# A nanobody against an ABC transporter-related protein

The surface this nanobody covers on its target, an ABC transporter-related protein from Pseudomonadota, is built mainly from helices and loops, with aromatic and aliphatic side chains lying among charged ones. All structures and outcomes here are computed predictions, not laboratory measurements.

Target sequence: MTTQPCALSVRDLTLAHRGRTALIGLNGRFEPGVATAVIGPNGAGKSSLLAALAGQLRPTAGQIERDPRSRIAYLPQQTAFDRSFPVSVHDLVAMGLWPRLGAWRRIDASHRALIDAALAQVGLADAARRPVAELSAGQWQRALFARLLLQDADVILLDEPFNAVDEQTTTDLLALLAQWVAQGRTVIAVLHDLAQVRRHFDQTLILSGQRCRAWGPTAEVLGTVEPSAAVAWLNPSAPWLQAA

Starting nanobody: QVQLVETGGGLVQAGGSLRLSCAASGRSISEFIVAWFRQAPGTEREFVALILWSDKTYYADSVKGRFVISRDNDKNMAYLQMNSLKSEDTAIYYCGALDDVNNLLFTSPEGYDYWGQGTQVTVSS

A model of the two together, with the target as the first chain:
């Protein structure tokens, strides 16, 4: 596997979604070999930022700069899926090769070995032939991460990847994320659990009011956030979030 | 960016066969997951069959064993061979295309970004 370092720079990045301002004037740089957490209240532009970095939302002003040869893998918030459909775990994970193979290439023995290795790496080797409908929520998330492994991207964008999954799965997937960082990949994740951010992310970007409030080393940035405000911003069960 | 045009529909007796074609233009059909859906009057579009970019195929239970989806990348065509047709198969058949690896709604119309205009299949008893 070959990765190339790929920084993402944003300059005066301004985003709108369905005619509503999502993010105004973001400036900064996401470095290779660094995990950056994006935190803030719902509606602060977090998912719009990831969608824009993935190329799925065109900026209304400013620009995103990166090596055009770099590959991006994007796991959006909560994937909708008809789990009753009889696709196997193996076939779901194999879709990760789709962006790399081009239109006329076929999956051969070396590609099947990559699929098997990715499944083993997330602890799903024994489940490869099972329909995805039989998977627990944790196993489902493991399968999605195996698919991300096969995309073999220089930049990995994760939108709330640990929401509603069990602790062991979260621990195992955070270890995988650490391996991506050690390999020099650029990792950006939207999270709501400050303990995860403190323990596993080198940099933190706080979005609030559609603007960057802080961006820098995690210990410094989280030292500026009052615990009660952070709970309100990051807890989807907060009364005003549930009333909305 | 990709345009899809279905052909091959018509009137057929129960037990008969039809072959539907979906012609793609603008982009190669090999770049997509391709699916057939159908819609009878008063119903929602329902999944019939799909073919992955890897040529693996999946079918709705109601058509399994009777219908075969295929494609020809050189001709930029996808096909639905429909055998042993029943009156319940009467519907407008639509070809859909999907090119986003993060879209896992293979069997729901909401997952597909590109559609043809549809072709009518009528099975008489």
């Amino acid at each position: 596997m070959t990765t190339q370092p790929c920084a993402l720079s944003v300059r005066d990045l301004t985003l709108a979604h369905r005619g509503r301002t999502a993010l105004i004037g973001l400036n900064g740089r996401f470095e290779p070999g660094v995990a950056t957490a994006v935190i803030g209240p719902n509606g602060a532009g977090k998912s719009s930022l990831l969608a824009a970095l993935a190329g799925q939302l065109r900026p209304t002003a400013g620009q995103i700069e990166r090596d055009p040869r770099s590959r991006i893998a994007y796991l959006p918030q909560q994937t909708a899926f008809d789990r009753s459909f009889p696709v196997s775990v193996h076939d779901l994970v194999a879709m990760g090769l789709w962006p790399r193979l081009g239109a006329w290439r076929r999956i051969d023995a070396s590609h099947r070995a990559l699929i098997d290795a990715a499944l083993a790496q997330v602890g799903l080797a024994d489940a490869a032939r099972r329909p995805v409908a039989e998977l627990s929520a944790g196993q489902w998330q493991r399968a999605l991460f195996a698919r991300l492994l096969l995309q073999d991207a220089d930049v990995i964008l994760l939108d709330e990847p640990f929401n509603a999954v069990d602790e062991q799965t979260t621990t195992d997937l955070l270890a995988l994320l650490a391996q991506w960082v050690a390999q020099g990949r650029t990792v950006i994740a939207v999270l709501h659990d400050l303990a995860q951010v403190r323990r596993h992310f080198d940099q933190t970007l706080i979005l609030s009011g559609q603007r960057c409030r802080a961006w820098g080393p995690t210990a410094e940035v989280l030292g500026t956030v009052e615990p009660s405000a952070a709970v309100a911003w990051l807890n989807p069960s907060a009364p005003w979030l549930q009333a909305a | 960016q990709v345009q899809l045009v279905e052909t091959g529909g018509g009137l057929v007796q129960a037990g008969g066969s039809l072959r539907l074609s979906c012609a793609a233009s603008g982009r190669s059909i090999s770049e997509f997951i391709v699916a057939w859906f159908r819609q009878a009057p008063g119903t929602e579009r329902e999944f019939v069959a799909l073919i992955l970019w890897s040529d693996k195929t999946y079918y709705a239970d109601s058509v399994k064993g009777r219908f075969v989806i295929s494609r020809d990348n050189d001709k930029n065509m996808a096909y639905l061979q429909m055998n042993s047709l029943k009156s319940e198969d009467t519907a407008i058949y639509y070809c859909g295309a999907l090119d986003d690896v993060n879209n896992l709604l293979f069997t729901s119309p909401e997952g597909y970004d590109y559609w043809g205009q549809g072709t009518q299949v009528t099975v008489s008893s």

Numbering runs sequentially along each chain, without an antibody scheme. Every replacement is in the binder, and each candidate is made from and compared with the working design, the best so far.

## 1. N102D+L105I

The predicted effect of N102D+L105I on target engagement is a large reduction. In CDR3, N102 hydrogen-bonds to the backbone of target Y74, while L105 rests against target A80 and F81. Aspartate lacks the amide's hydrogen-bond donor, and isoleucine branches closer to the backbone. Either might matter, but the candidate has no reliable pose to inspect.

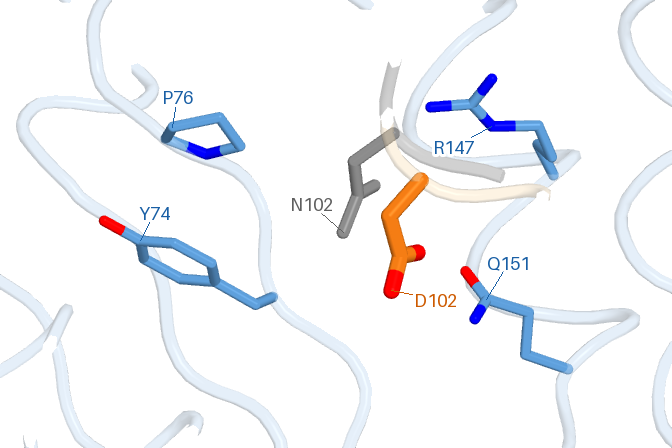
N102D near target Y74, R147 and Q151, with the old side chain gray, the new one orange and target residues blue. Throughout, dashed lines are the polar contacts of just the one model drawn; the text follows the consensus of the predictions, so the two can differ.

## 2. Y58S

With Y58S, the binder is predicted to grip the target far worse, and it cannot be placed with confidence. Y58 in CDR2 lies against target F85, P86 and V87 and hydrogen-bonds to D91. Serine keeps a hydroxyl but probably can neither cover this patch nor reach the aspartate.

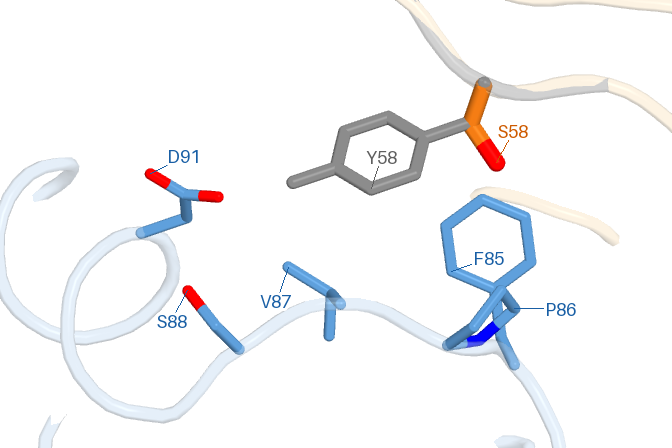
Y58S, laid onto the earlier pose, beside target F85, P86, V87 and D91.

## 3. L50H+V101P

If L50H+V101P is introduced, binding is expected to weaken sharply, leaving no dependable pose. L50 in CDR2 touches target F85. V101 in CDR3 meets target W98 and P99, and its backbone hydrogen-bonds to R147. Histidine brings polarity to a nonpolar contact and proline constrains the loop, so either could be responsible.

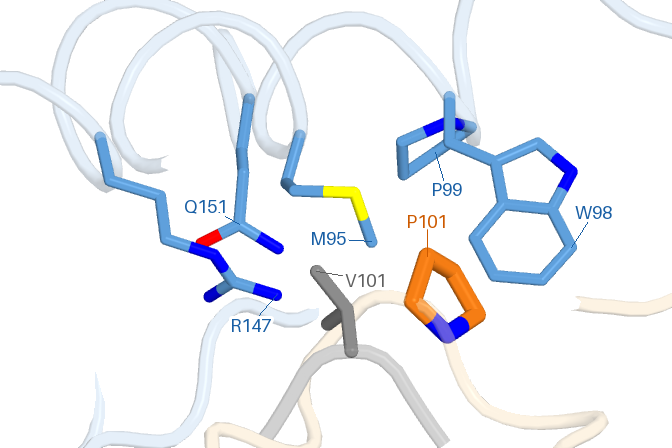
V101P near target W98, P99 and R147.

## 4. N103S+L104N

Predicted engagement improves with N103S+L104N. In CDR3, N103 has no persistent contact, whereas S103 makes a backbone hydrogen bond to target R147. L104 leans on target F81, while N104 instead meets W140 and hydrogen-bonds to Q78 and R147. These polar partners plausibly suit an amide, although neither replacement is tested alone. Both enter the working design.

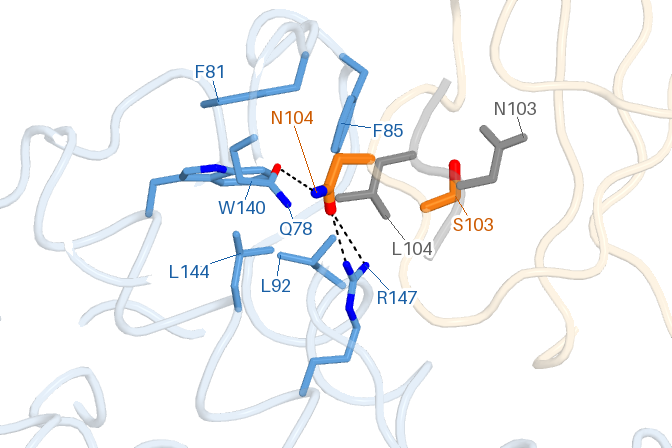
N103S+L104N with target Q78, F81, W140 and R147.

## 5. T107N

With T107N, the modelled grip is better, and the replacement is kept. In the working design, T107 of CDR3 touches target F85 and hydrogen-bonds to D82. Asparagine retains the F85 contact but loses the bond, so the contacts do not explain the gain.

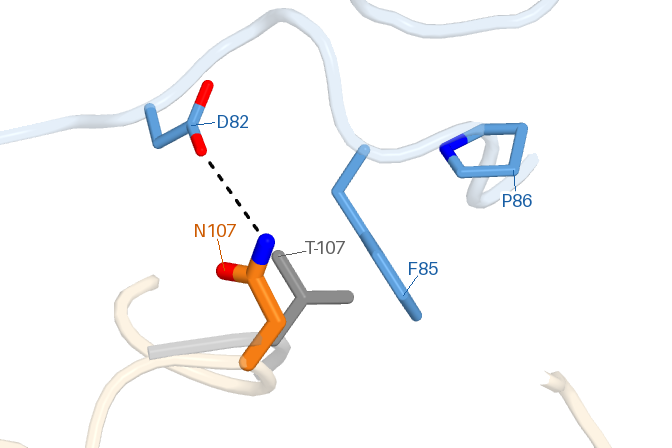
T107N beside target D82 and F85.

## 6. I33M+K56A

If I33M+K56A is introduced, binding is expected to improve. I33 in CDR1 touches target M95, but M33 finds no regular partner. In CDR2, A56 stays against target D91 without the lysine's salt bridge. Binder L52 eases away from D91, and binder S30 gains a backbone hydrogen bond to target W98. A small reseating may account for the benefit, and both replacements carry forward.

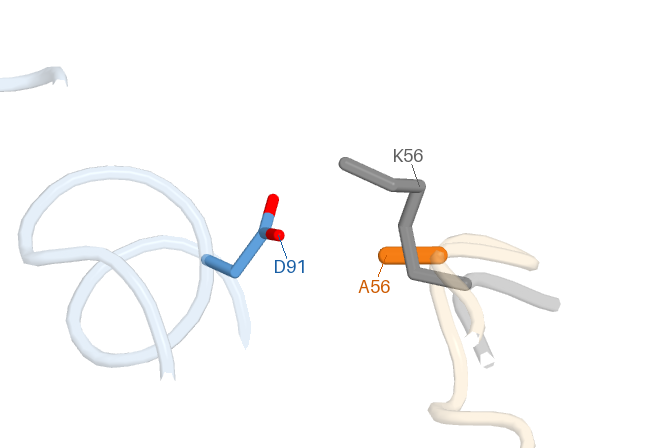
K56A beside target D91.

## 7. W53I

The computed effect of W53I is reduced engagement. W53 in CDR2 spans target M95 and W98, whereas isoleucine touches W98 and L101. Binder L52 returns to target D91, and the bond from binder S30 disappears. The broad indole seems to cover this nonpolar surface better than a short, branched chain.

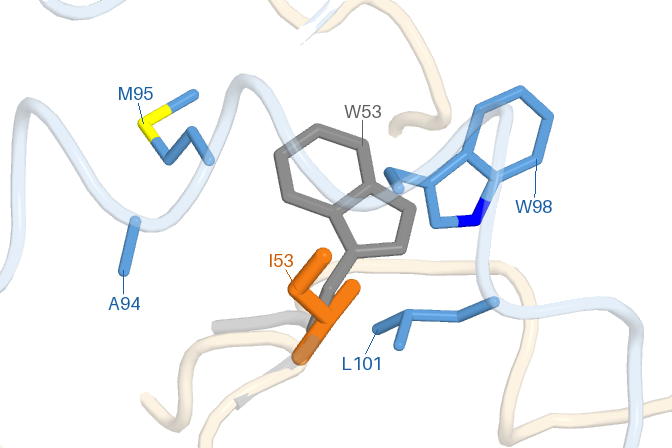
W53I near target M95, W98 and L101.

## 8. L52W+A56P

With L52W+A56P, the binder is predicted to hold the target less well. In CDR2, L52 only grazes target V87 and D91, while W52 presses on both and on M95. P56 largely gives up alanine's contact with D91. Binder M33 and W53 gain contacts, but S30 loses its bond, and Y58 loses its packing on target D91 and its bond to the S88 backbone. Bulk or proline rigidity may disturb these neighbours.

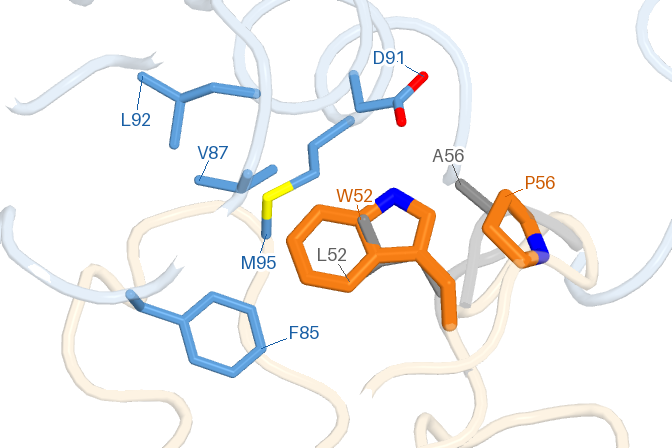
L52W+A56P near target V87, D91 and M95.

## 9. F32N+L52Y

If F32N+L52Y is introduced, predicted binding falls steeply and no credible pose emerges. F32 in CDR1 only brushes target W98, and L52 is similarly marginal. Tyrosine might crowd CDR2, or losing the phenylalanine might unsettle CDR1, but the original contacts explain little.

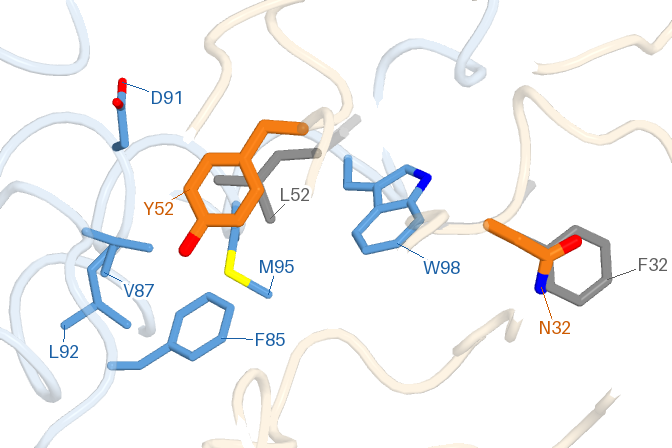
F32N+L52Y near target V87, D91 and W98.

## 10. L52M+N107M

L52M+N107M lowers predicted engagement. M52 packs against target V87, D91 and M95, M107 keeps the asparagine's contact with F85, and binder M33 reaches target M95. The added contacts do not account for the decline. Filling space at position 52 again brings no evident benefit, though here too a second replacement clouds the cause.

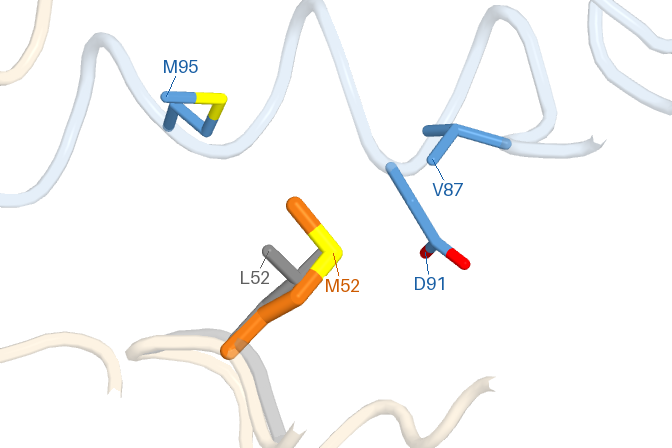
L52M beside target V87, D91 and M95.

## 11. Y58H+F106L

With Y58H+F106L, the modelled grip is much poorer. H58 still touches target V87 and hydrogen-bonds to D91, but it leaves F85 and bonds to the backbone of P86 instead of S88. In CDR3, F106 contacts target F85, V87, L92 and M95, of which leucine keeps only F85 and M95. Contacts also shift elsewhere. Both smaller side chains probably leave this hydrophobic patch less well covered.

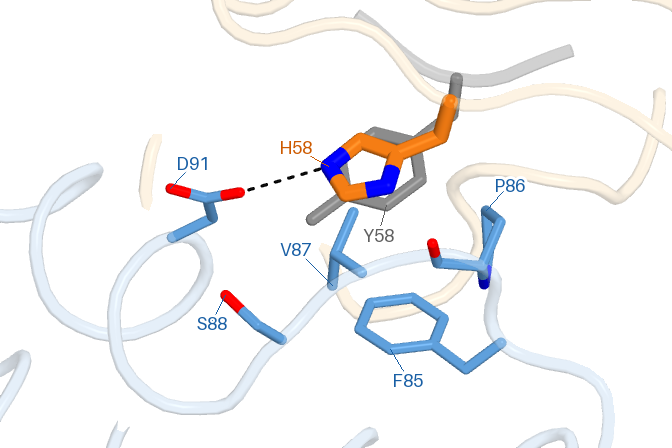
Y58H near target F85, P86, V87, S88 and D91.

## 12. S54F+Y58K

If S54F+Y58K is introduced, binding is expected to weaken greatly. S54 in CDR2 scarcely reaches target I107, whereas F54 packs against A94, M95 and I107. K58 touches target F85 and forms a salt bridge with D91, but abandons P86, V87 and S88. As with serine and histidine, the loss of tyrosine's combined breadth and reach is a likely cost, although F54 may contribute.

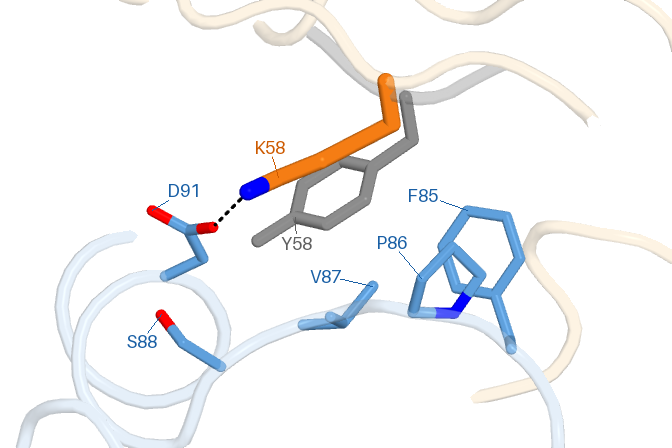
Y58K beside target F85, P86, V87, S88 and D91.

## 13. E31V+N102I

Predicted engagement drops markedly with E31V+N102I. E31 in CDR1 lies against target W98, which valine hardly reaches. In the working design, N102 hydrogen-bonds to target Q151 and the Y74 backbone, and through its own backbone to R147. Isoleucine loses all these bonds. Together with the N102D candidate, this suggests a preference for a neutral amide, though neither candidate isolates the position.

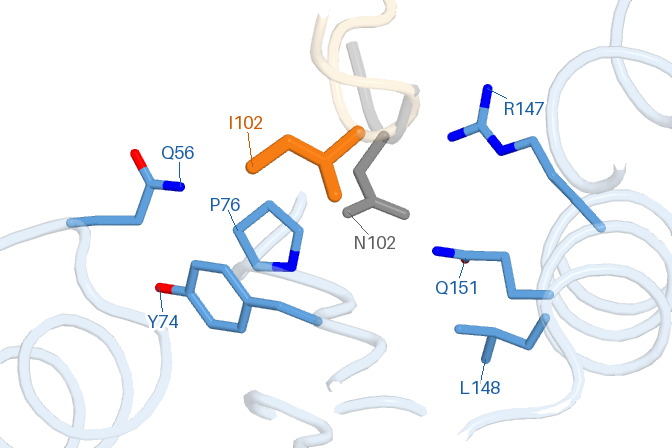
N102I near target Y74, R147 and Q151.

## 14. D100I+F106E

With D100I+F106E, the binder is predicted to grip far worse, and its placement is uncertain. D100 in CDR3 only skims target Q56, whereas F106 sits among target F85, V87, L92 and M95. Burying a carboxylate there would probably be costly, but D100I could also alter the loop.

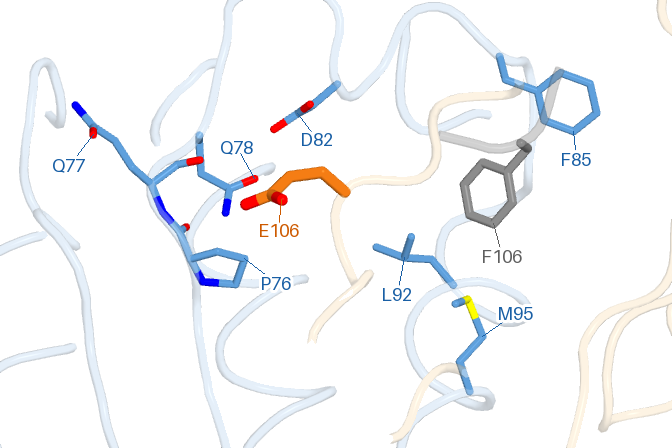
F106E, laid onto the earlier pose, near target F85, L92 and M95.

## The resulting design

The best design overall is candidate 6, carrying I33M+K56A+N103S+L104N+T107N. It is predicted to bind far better than the starting nanobody, with a confidently modelled interface.

Final sequence: QVQLVETGGGLVQAGGSLRLSCAASGRSISEFMVAWFRQAPGTEREFVALILWSDATYYADSVKGRFVISRDNDKNMAYLQMNSLKSEDTAIYYCGALDDVNSNLFNSPEGYDYWGQGTQVTVSS

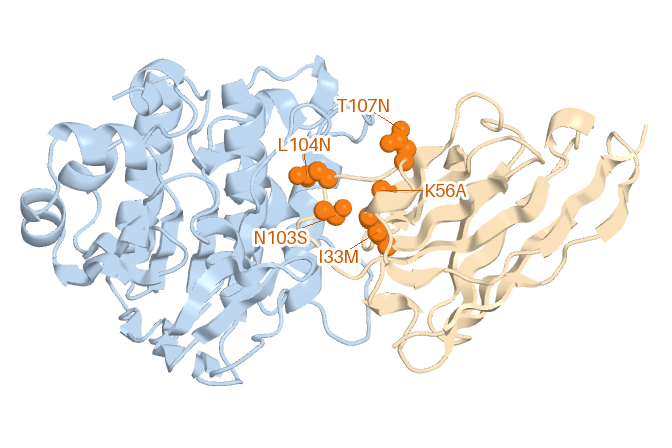
The final complex, with the target pale blue, the binder pale orange and side chains that differ from the start as orange spheres.

## What the target wants

The predictions favor aromatic cover for the target's nonpolar surface. Binder Y58 spans target F85, P86 and V87 while bonding to D91, and binder W53 covers target M95 and W98. Both are supported by single replacements. Binder F106 reaches target L92 and its neighbours, with F47, L50 and V101 supplying further hydrophobic contact.

Around target Y74, R147 and Q151, the favored chemistry is neutral and polar, provided by binder N102, S103 and N104. Asparagine is also preferred to threonine at binder position 107, and a salt bridge from position 56 appears dispensable.

The predictions discourage giving up the aromatics at binder positions 53 and 58. On the weaker evidence of paired replacements, they also discourage leucine or charge at 106, loss of the amide at 102, added bulk at 52 and proline at 56 or 101.